# Side-chain recognition between an antibody Fv and a DUF4440 domain-containing protein

The target was a DUF4440 domain-containing protein from Stappiaceae.

Target sequence: MSLKDEIAGIGVEFAAALNSKNAAGVAAHYTDDCAVMAPGAPRVDGRSGVQAYWQAAIDAGLANVALNTVEVQDFGDTASEVGTLAGSLGDTALQGKYIVLWRKTGEGWRLHRDIWNFDA

Starting Fv, numbered sequentially along each chain: VH: QVQLVQSGAEVKKPGASVKVSCKASGYNLTGSFLHWVRQAPGQRLEWMGWIYLASGETRYSQKFQDRVTITRDTSTTTAYMELSSLRSEDTAVYYCALVPASTSTGAFSIWGQGTMVTVSS VL: DIVMTQSPDSLAVSLGERATINCKSSQSLYQWVLGEDLLAWYQQKPGQPPNLLIYWASSRYSGVPDRFSGSGSGTDFTLTISSLQAEDVAVYYCHQSYELPHTFGGGTKVEIK

This is the structural model for those sequences.
């Protein structure tokens, strides 16, 4: 199994946790000292802050999330992923793209830096 | 390229129903919300409801909730809006409109040509 | 329901001059998940469906001339036509897609003076 397939598999689990409204499950995929960087907002640091971020997004109507891994580069204990995202926010379609820096931990690969924006 | 083509004009009596069709052509529309919006002569646009084309889930404006039914036929890529218990104030042009699933704008970039429904005794 | 208030109701502008249309919403339209205001502007000519001009308050839709611009955020928004052309005679509507029901402004009729 390639690193790309492994990373994409975690992306499926991440999306499933979001779609089941499980913000704690989403946050568990991040490193302890992670950051998310949402469009138009300051970065959010740490797993508990990231859990609160995703809980608020779920509460705002985030649903139907699908992630598609486009490319992955292997740098040893770090990997970069470029992908696309789809979903909905109420009746607003979401279509966008992201980069994630992944870190290999003793518990497996975790999201370390997560940035995205949306297509017009 | 996505296009929305609506059924032709209708003349109805008060108390009747009307069913307007909106046929979508183009690529995959399953992630899209198809909306119905009406415009009475000289008035602002008024949102009536939507259908999520993937699931058939609907939401209606409270104003129309008791009288409107929105449906879709996935085999023909056609949506329908049925408005019952028609009154003279339902005389309007009825539009279907769409935000393509490929964007996050929240804006209606694709509109049907409109269907005039006239309700007169 | 979010009330959308446009001003003025009508506007007469000389060819080549600036037209300014205002839209105020009864609550913020800023969608923090997107980082954008869910405010759009449409042009409608008689017998035609609306045509999208501006989305996300300030982004021009594909094919819309540079003379159309949108500005503002939160609750106060402006559509500007920097140099009015004859083909710009129409009714203009703002639209919020922030929450259901979607609501539209009352329209601004733009005419040549």
């Amino acid at each position: 199994m390639s690193l790309k397939d492994e990373i994409a598999g975690i992306g499926v689990e991440f999306a499933a946790a979001l779609n089941s409204k499980n913000a704690a499950g989403v946050a568990a995929h991040y490193t302890d000292d992670c950051a998310v960087m949402a469009p138009g907002a300051p970065r959010v640091d740490g797993r508990s802050g990231v859990q609160a971020y995703w809980q608020a997004a779920i509460d705002a109507g985030l649903a139907n999330v699908a992630l598609n891994t486009v490319e992955v580069q292997d740098f040893g204990d770090t990997a970069s992923e470029v992908g696309t995202l789809a979903g909905s926010l109420g009746d607003t379609a979401l279509q966008g793209k992201y980069i994630v820096l992944w870190r290999k931990t003793g518990e497996g690969w975790r999201l370390h830096r997560d940035i995205w924006n949306f297509d017009a | 390229q996505v296009q929305l083509v609506q059924s032709g004009a209708e003349v109805k009596k008060p108390g009747a129903s009307v069913k307007v069709s909106c046929k979508a052509s183009g690529y995959n529309l399953t992630g899209s919300f198809l909306h119905w919006v009406r415009q009475a002569p000289g008035q602002r646009l008024e949102w009536m409801g939507w259908i999520y084309l993937a699931s058939g889930e609907t939401r209606y404006s409270q104003k129309f909730q008791d009288r409107v039914t929105i449906t879709r036929d996935t085999s023909t890529t056609t949506a329908y809006m049925e408005l019952s218990s028609l009154r003279s104030e339902d005389t309007a042009v009825y539009y279907c409109a769409l935000v393509p699933a490929s964007t996050s704008t929240g804006a209606f970039s694709i509109w049907g040509q409109g269907t005039m429904v006239t309700v007169s005794s | 329901d979010i009330v959308m208030t446009q001003s003025p109701d009508s506007l007469a502008v000389s060819l080549g001059e600036r037209a300014t249309i205002n839209c105020k919403s009864s609550q913020s339209l800023y969608q923090w998940v997107l980082g954008e205001d869910l405010l759009a502007w449409y042009q409608q000519k008689p017998g035609q469906p609306p045509n999208l001009l501006i989305y996300w308050a300030s982004s021009r839709y594909s094919g819309v001339p540079d003379r159309f611009s949108g500005s503002g955020s939160g609750t106060d928004f402006t559509l500007t036509i920097s140099s009015l052309q004859a083909e710009d005679v129409a009714v203009y509507y703002c639209h919020q897609s922030y929450e259901l029901p979607h609501t539209f402004g009352g329209g601004t009729k733009v005419e040549i003076k």

All structures and effects on binding described here were computed predictions, and none was measured in a laboratory.

## 1. Heavy-chain 104 and light-chain 32

Substituting S to L at heavy-chain position 104 and W to Y at light-chain position 32 was predicted to destabilize the complex severely. The serine, in CDR-H3, had hydrogen-bonded to the backbone of target Q95 and D119, while the tryptophan, in CDR-L1, had covered the helical target residues Y53, A56, A57 and A60. The variant could not be placed reliably, leaving the cause unresolved. The starting design remained the incumbent.

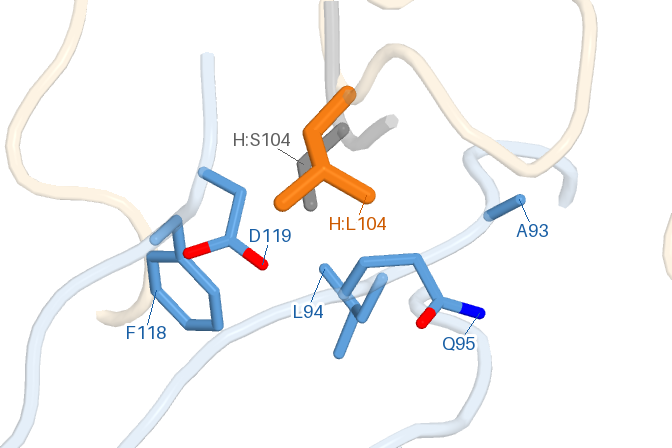
S to L at heavy-chain position 104 beside target Q95 and D119, with the old side chain gray, the new one orange and target residues blue. The close-ups each come from a single predicted structure, whose polar contacts are dashed; the text counts only contacts that most of the models share.

## 2. Heavy-chain 105 and light-chain 32

T to I at heavy-chain position 105, with W to F at light-chain position 32, was predicted to stabilize the complex, and this variant became the incumbent. Isoleucine kept threonine's contact with target A120 while replacing a hydroxyl with hydrocarbon. Phenylalanine still lay against target Y53, A56 and A57, although not A60, and light-chain L34 gained contact with target L89. A better nonpolar fit was plausible, but neither substitution could be credited alone.

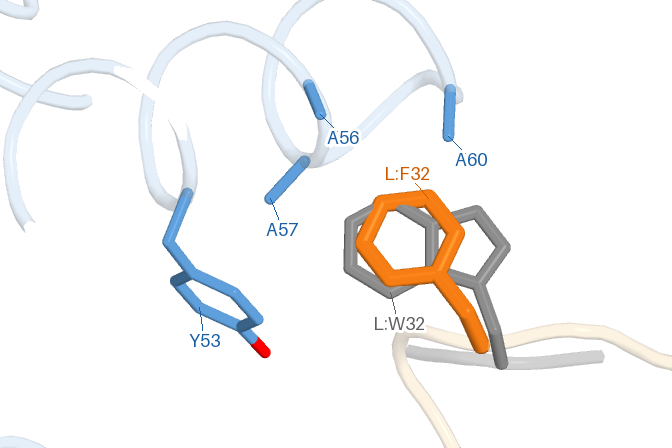
W to F at light-chain position 32, with target Y53, A56, A57 and A60.

## 3. Heavy-chain 106 and light-chain 35

G to L at both heavy-chain position 106 and light-chain position 35 brought a large predicted destabilization. The glycines had grazed target T92 and P39, respectively. No dependable binding arrangement emerged, perhaps because one or both sites lacked room for leucine.

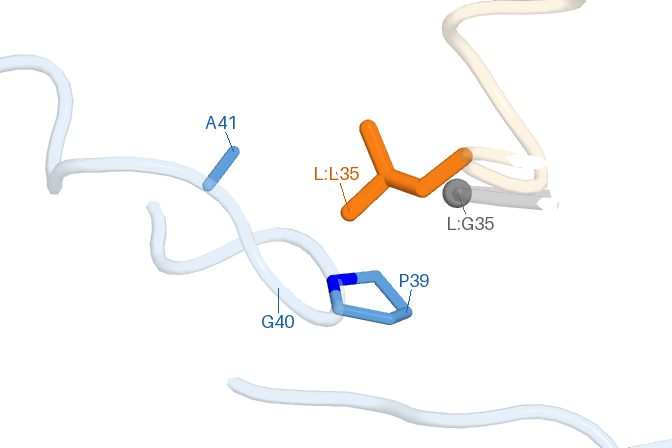
G to L at light-chain position 35, near target P39, G40 and A41.

## 4. Heavy-chain 101 and 102

In the heavy chain, A to S at position 101 and S to K at position 102 left predicted stability essentially unchanged, so the incumbent stayed. Residue 101 still only brushed target A93 and Q95, now also L94, and residue 102 remained marginal to target Q95 and D119. The lysine formed no salt bridge with that aspartate.

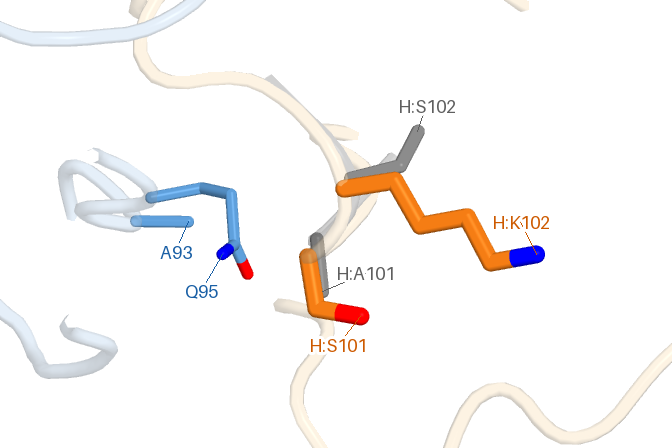
A to S at heavy-chain position 101 and S to K at 102, with target A93 and Q95.

## 5. Heavy-chain 101 and 104

The heavy-chain pair A to L at position 101 and S to H at position 104 was predicted to destabilize the complex greatly. Leucine found no lasting contact. Histidine rested against target Q95 and D119 but lost serine's hydrogen bonds to the backbone of target A93, Q95 and D119. Heavy-chain T103 and I105 and light-chain Y55 also left target A120, suggesting that the added bulk displaced CDR-H3.

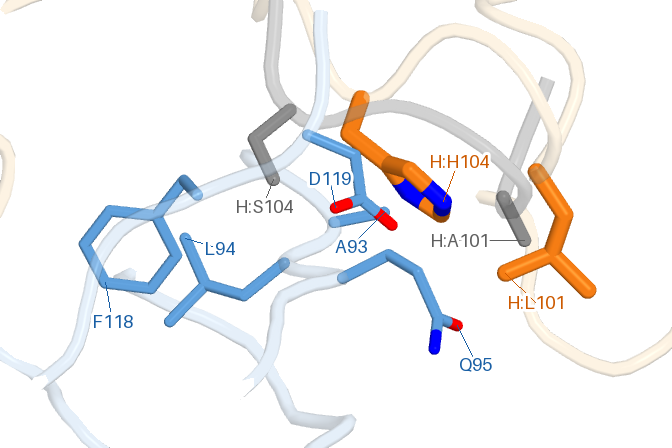
S to H at heavy-chain position 104 and A to L at 101, near target A93, Q95 and D119.

## 6. Heavy-chain 104 and light-chain 32

S to N at heavy-chain position 104 and F to Y at light-chain position 32 were together strongly destabilizing in the prediction. Tyrosine hydrogen-bonded to the backbone of target A56 and A57, and light-chain Y30 to that of target G40. Asparagine, however, kept only the contact with target L94, and packing around target A120 again receded. The new hydrogen bonds apparently did not compensate.

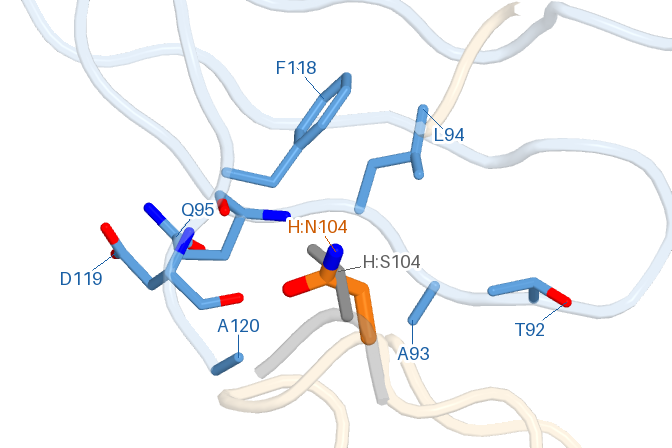
S to N at heavy-chain position 104, with target A93, L94, Q95 and D119.

## 7. Heavy-chain 106 and light-chain 30

With G to S at heavy-chain position 106 and Y to F at light-chain position 30, the complex was predicted to be about as stable as before, and neither was retained. Serine settled against target T92, while phenylalanine, like tyrosine, scarcely reached target G40. Light-chain F32 gained contact with target A60 as heavy-chain S104 lost target L94, possibly an even exchange.

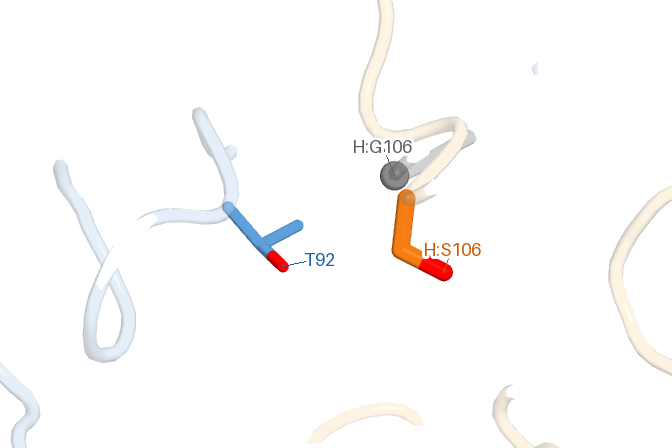
G to S at heavy-chain position 106, beside target T92.

## 8. Heavy-chain 28, 31 and 100 and light-chain 102

This variant combined heavy-chain N to S at position 28, G to N at 31 and P to D at 100 with light-chain H to N at 102. It was predicted to destabilize the complex markedly. None of these heavy-chain positions engaged the target steadily, before or after. The CDR-L3 histidine had both hydrogen-bonded to and pressed against target D91, which the shorter asparagine hardly reached. That loss seemed the likeliest cause.

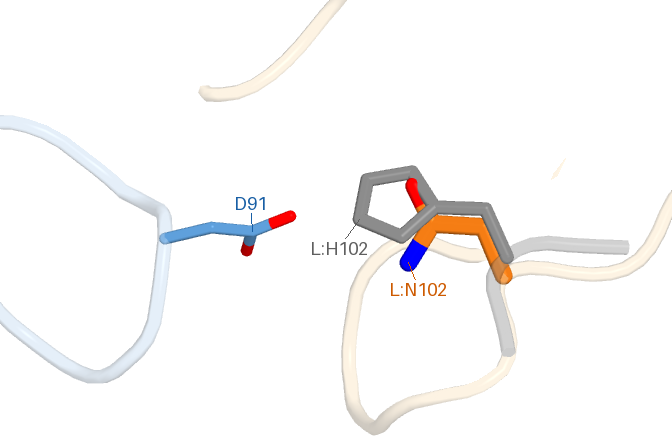
H to N at light-chain position 102, beside target D91.

## 9. Heavy-chain 52 and 106 and light-chain 31 and 38

Heavy-chain Y to L at position 52 and G to A at 106, with light-chain Q to L at 31 and L to M at 38, were predicted to destabilize the complex. Light-chain L31 kept contact with target L89. Heavy-chain A106 met target T92, which light-chain M38 only skimmed. Heavy-chain position 52 lost its faint contact with target N64, and heavy-chain F33 and H35 withdrew from target S88 and D91, respectively. Loosening around the target's D91 loop may have been responsible.

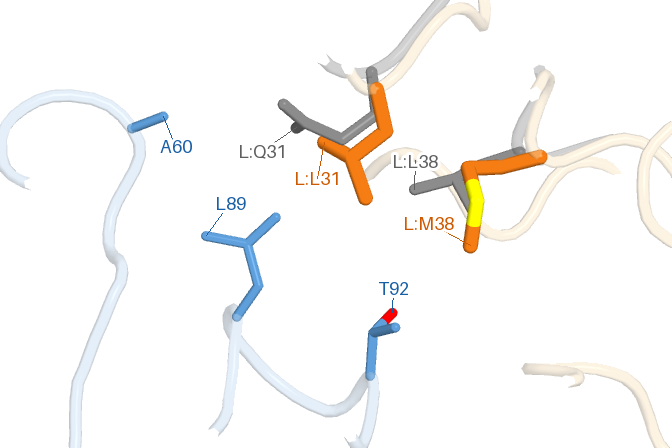
Q to L at light-chain position 31 and L to M at 38, with target A60, L89 and T92.

## 10. Heavy-chain 105 and light-chain 31, 32 and 55

I to L at heavy-chain position 105 accompanied light-chain Q to G at position 31, F to H at 32 and Y to E at 55, and the predicted destabilization was severe. The original residues had touched target A120, L89 and the Y53 helix. Polar replacements may have suited these largely nonpolar surfaces poorly, but no reliable structure was available to show it.

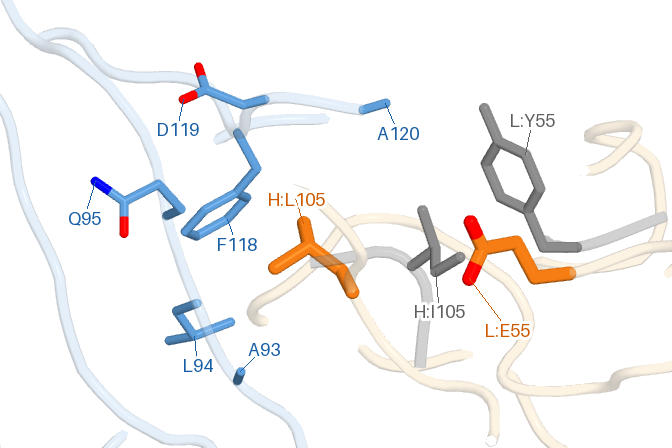
I to L at heavy-chain position 105 and Y to E at light-chain position 55, near target L94, F118 and A120.

## 11. Heavy-chain 52 and light-chain 34

Y to H at heavy-chain position 52 and L to R at light-chain position 34 were predicted to destabilize the complex substantially. Histidine made no persistent contact. Arginine preserved leucine's contacts with target L89, L94 and F118 and added a hydrogen bond to the backbone of target A120, but placing a charge among these hydrophobic residues was probably costly. Heavy-chain S104 also lost its hydrogen bond to target Q95.

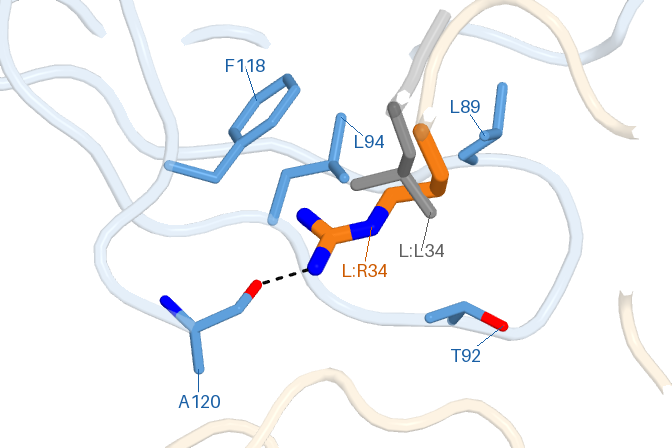
L to R at light-chain position 34, with target L89, L94, F118 and A120.

## 12. Heavy-chain 28, 34, 55 and 100

The heavy-chain substitutions N to T at position 28, L to M at 34, S to D at 55 and P to D at 100 were predicted to stabilize the complex, and all passed into the new incumbent. None of these positions touched the target consistently, so the effect was presumably indirect. Heavy-chain H35 gained a hydrogen bond to the backbone of target D91, and heavy-chain F33 and A101 closed onto target T92 and A93, respectively. Meanwhile, heavy-chain T103 and S104 gave up contacts.

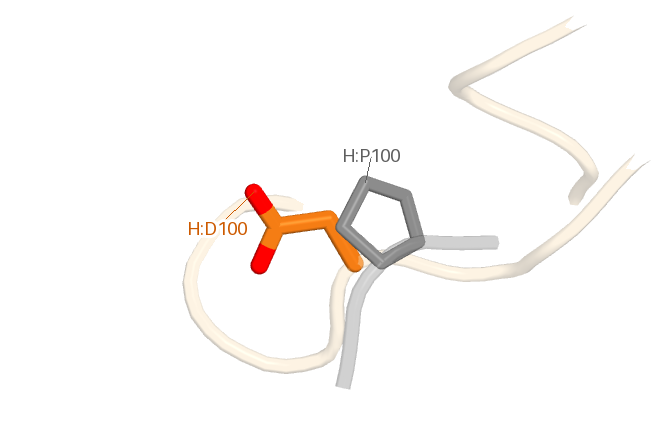
P to D at heavy-chain position 100, with no target residue near enough to be drawn.

## 13. Heavy-chain 105 and light-chain 35

Reverting I to T at heavy-chain position 105, alongside G to A at light-chain position 35, destabilized the modelled complex. Isoleucine had by now engaged target L94, F118 and A120, whereas threonine merely grazed A120. Alanine leaned on target P39, but the contacts gained in variant 12 disappeared. The result supported a hydrophobic residue at 105 without isolating its effect.

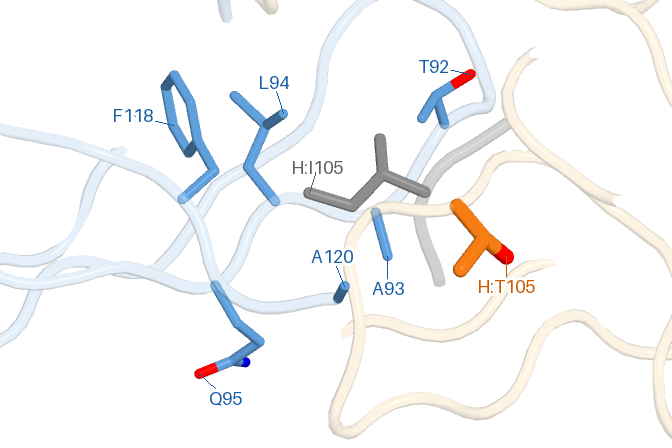
I to T at heavy-chain position 105, near target L94, F118 and A120.

## 14. Heavy-chain 52 and 104 and light-chain 31 and 34

For heavy-chain Y to E at position 52 and S to Y at 104, combined with light-chain Q to M at 31 and L to M at 34, the prediction was a large destabilization. In the incumbent, heavy-chain Y52 lay against target N64, and both light-chain residues touched target L89. The variant yielded no trustworthy arrangement. Heavy-chain S104 had only brushed target A120, so any penalty there more likely reflected bulk than lost bonds to the target.

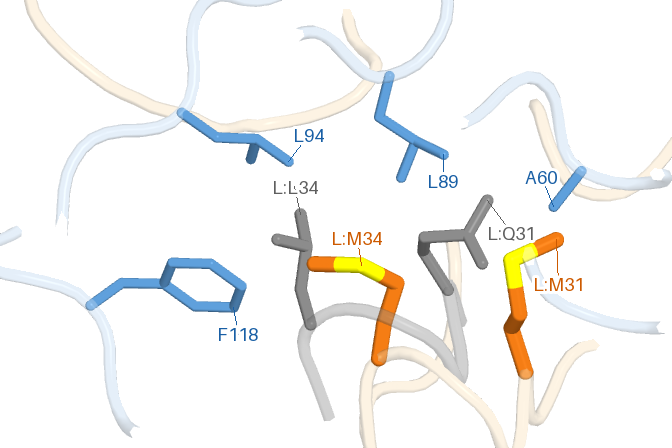
L to M at light-chain position 34 and Q to M at 31, with target L89, L94 and F118.

## 15. Light-chain 33 and 102

In the light chain, V to I at position 33 and H to N at position 102 were predicted to destabilize the complex sharply. Isoleucine retained valine's contacts with target A57 and L89. Asparagine lost hold of target D91, and heavy-chain H35 lost its hydrogen bond to that residue's backbone. As in variant 8, replacing light-chain H102 was the probable cause.

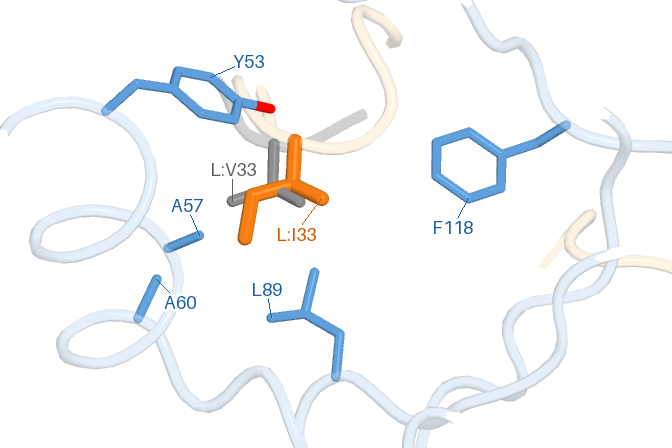
V to I at light-chain position 33, near target A57 and L89.

## The resulting design and the target's preferences

Variant 12, which also carried both substitutions from variant 2, was the best overall and was predicted to form a far more stable complex than the starting design.

Final sequence: VH: QVQLVQSGAEVKKPGASVKVSCKASGYTLTGSFMHWVRQAPGQRLEWMGWIYLADGETRYSQKFQDRVTITRDTSTTTAYMELSSLRSEDTAVYYCALVDASTSIGAFSIWGQGTMVTVSS VL: DIVMTQSPDSLAVSLGERATINCKSSQSLYQFVLGEDLLAWYQQKPGQPPNLLIYWASSRYSGVPDRFSGSGSGTDFTLTISSLQAEDVAVYYCHQSYELPHTFGGGTKVEIK

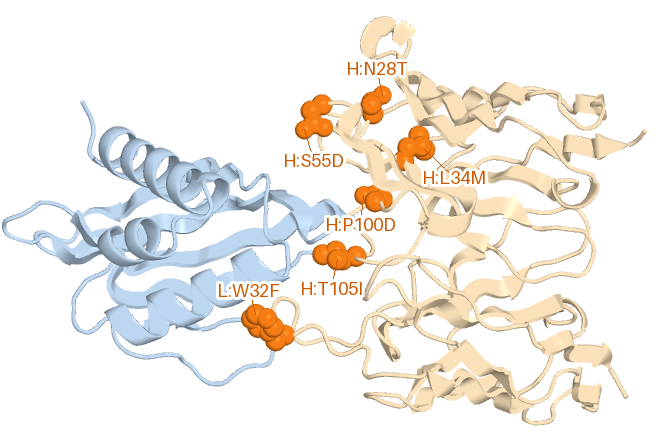
The whole final complex, with the target pale blue, the binder pale orange and side chains that differ from the start as orange spheres.

The predictions favored enclosing target D91 with aromatic residues and hydrogen-bond donors: heavy-chain F33, H35 and W50 and light-chain H102. They also favored nonpolar coverage of the neighboring surface. Light-chain F32 and V33 met the target helix, light-chain L34 covered target L89 and F118, and heavy-chain I105 lay against target L94, F118 and A120. Aromatic light-chain Y55 and W56 flanked target A120, and heavy-chain Y52 met target N64.

The predictions disfavored variants that enlarged heavy-chain S104 or light-chain G35, replaced heavy-chain Y52 or light-chain H102, or put a charge at light-chain position 34 or 55. Because substitutions always came in combinations, these individual preferences remained inferences.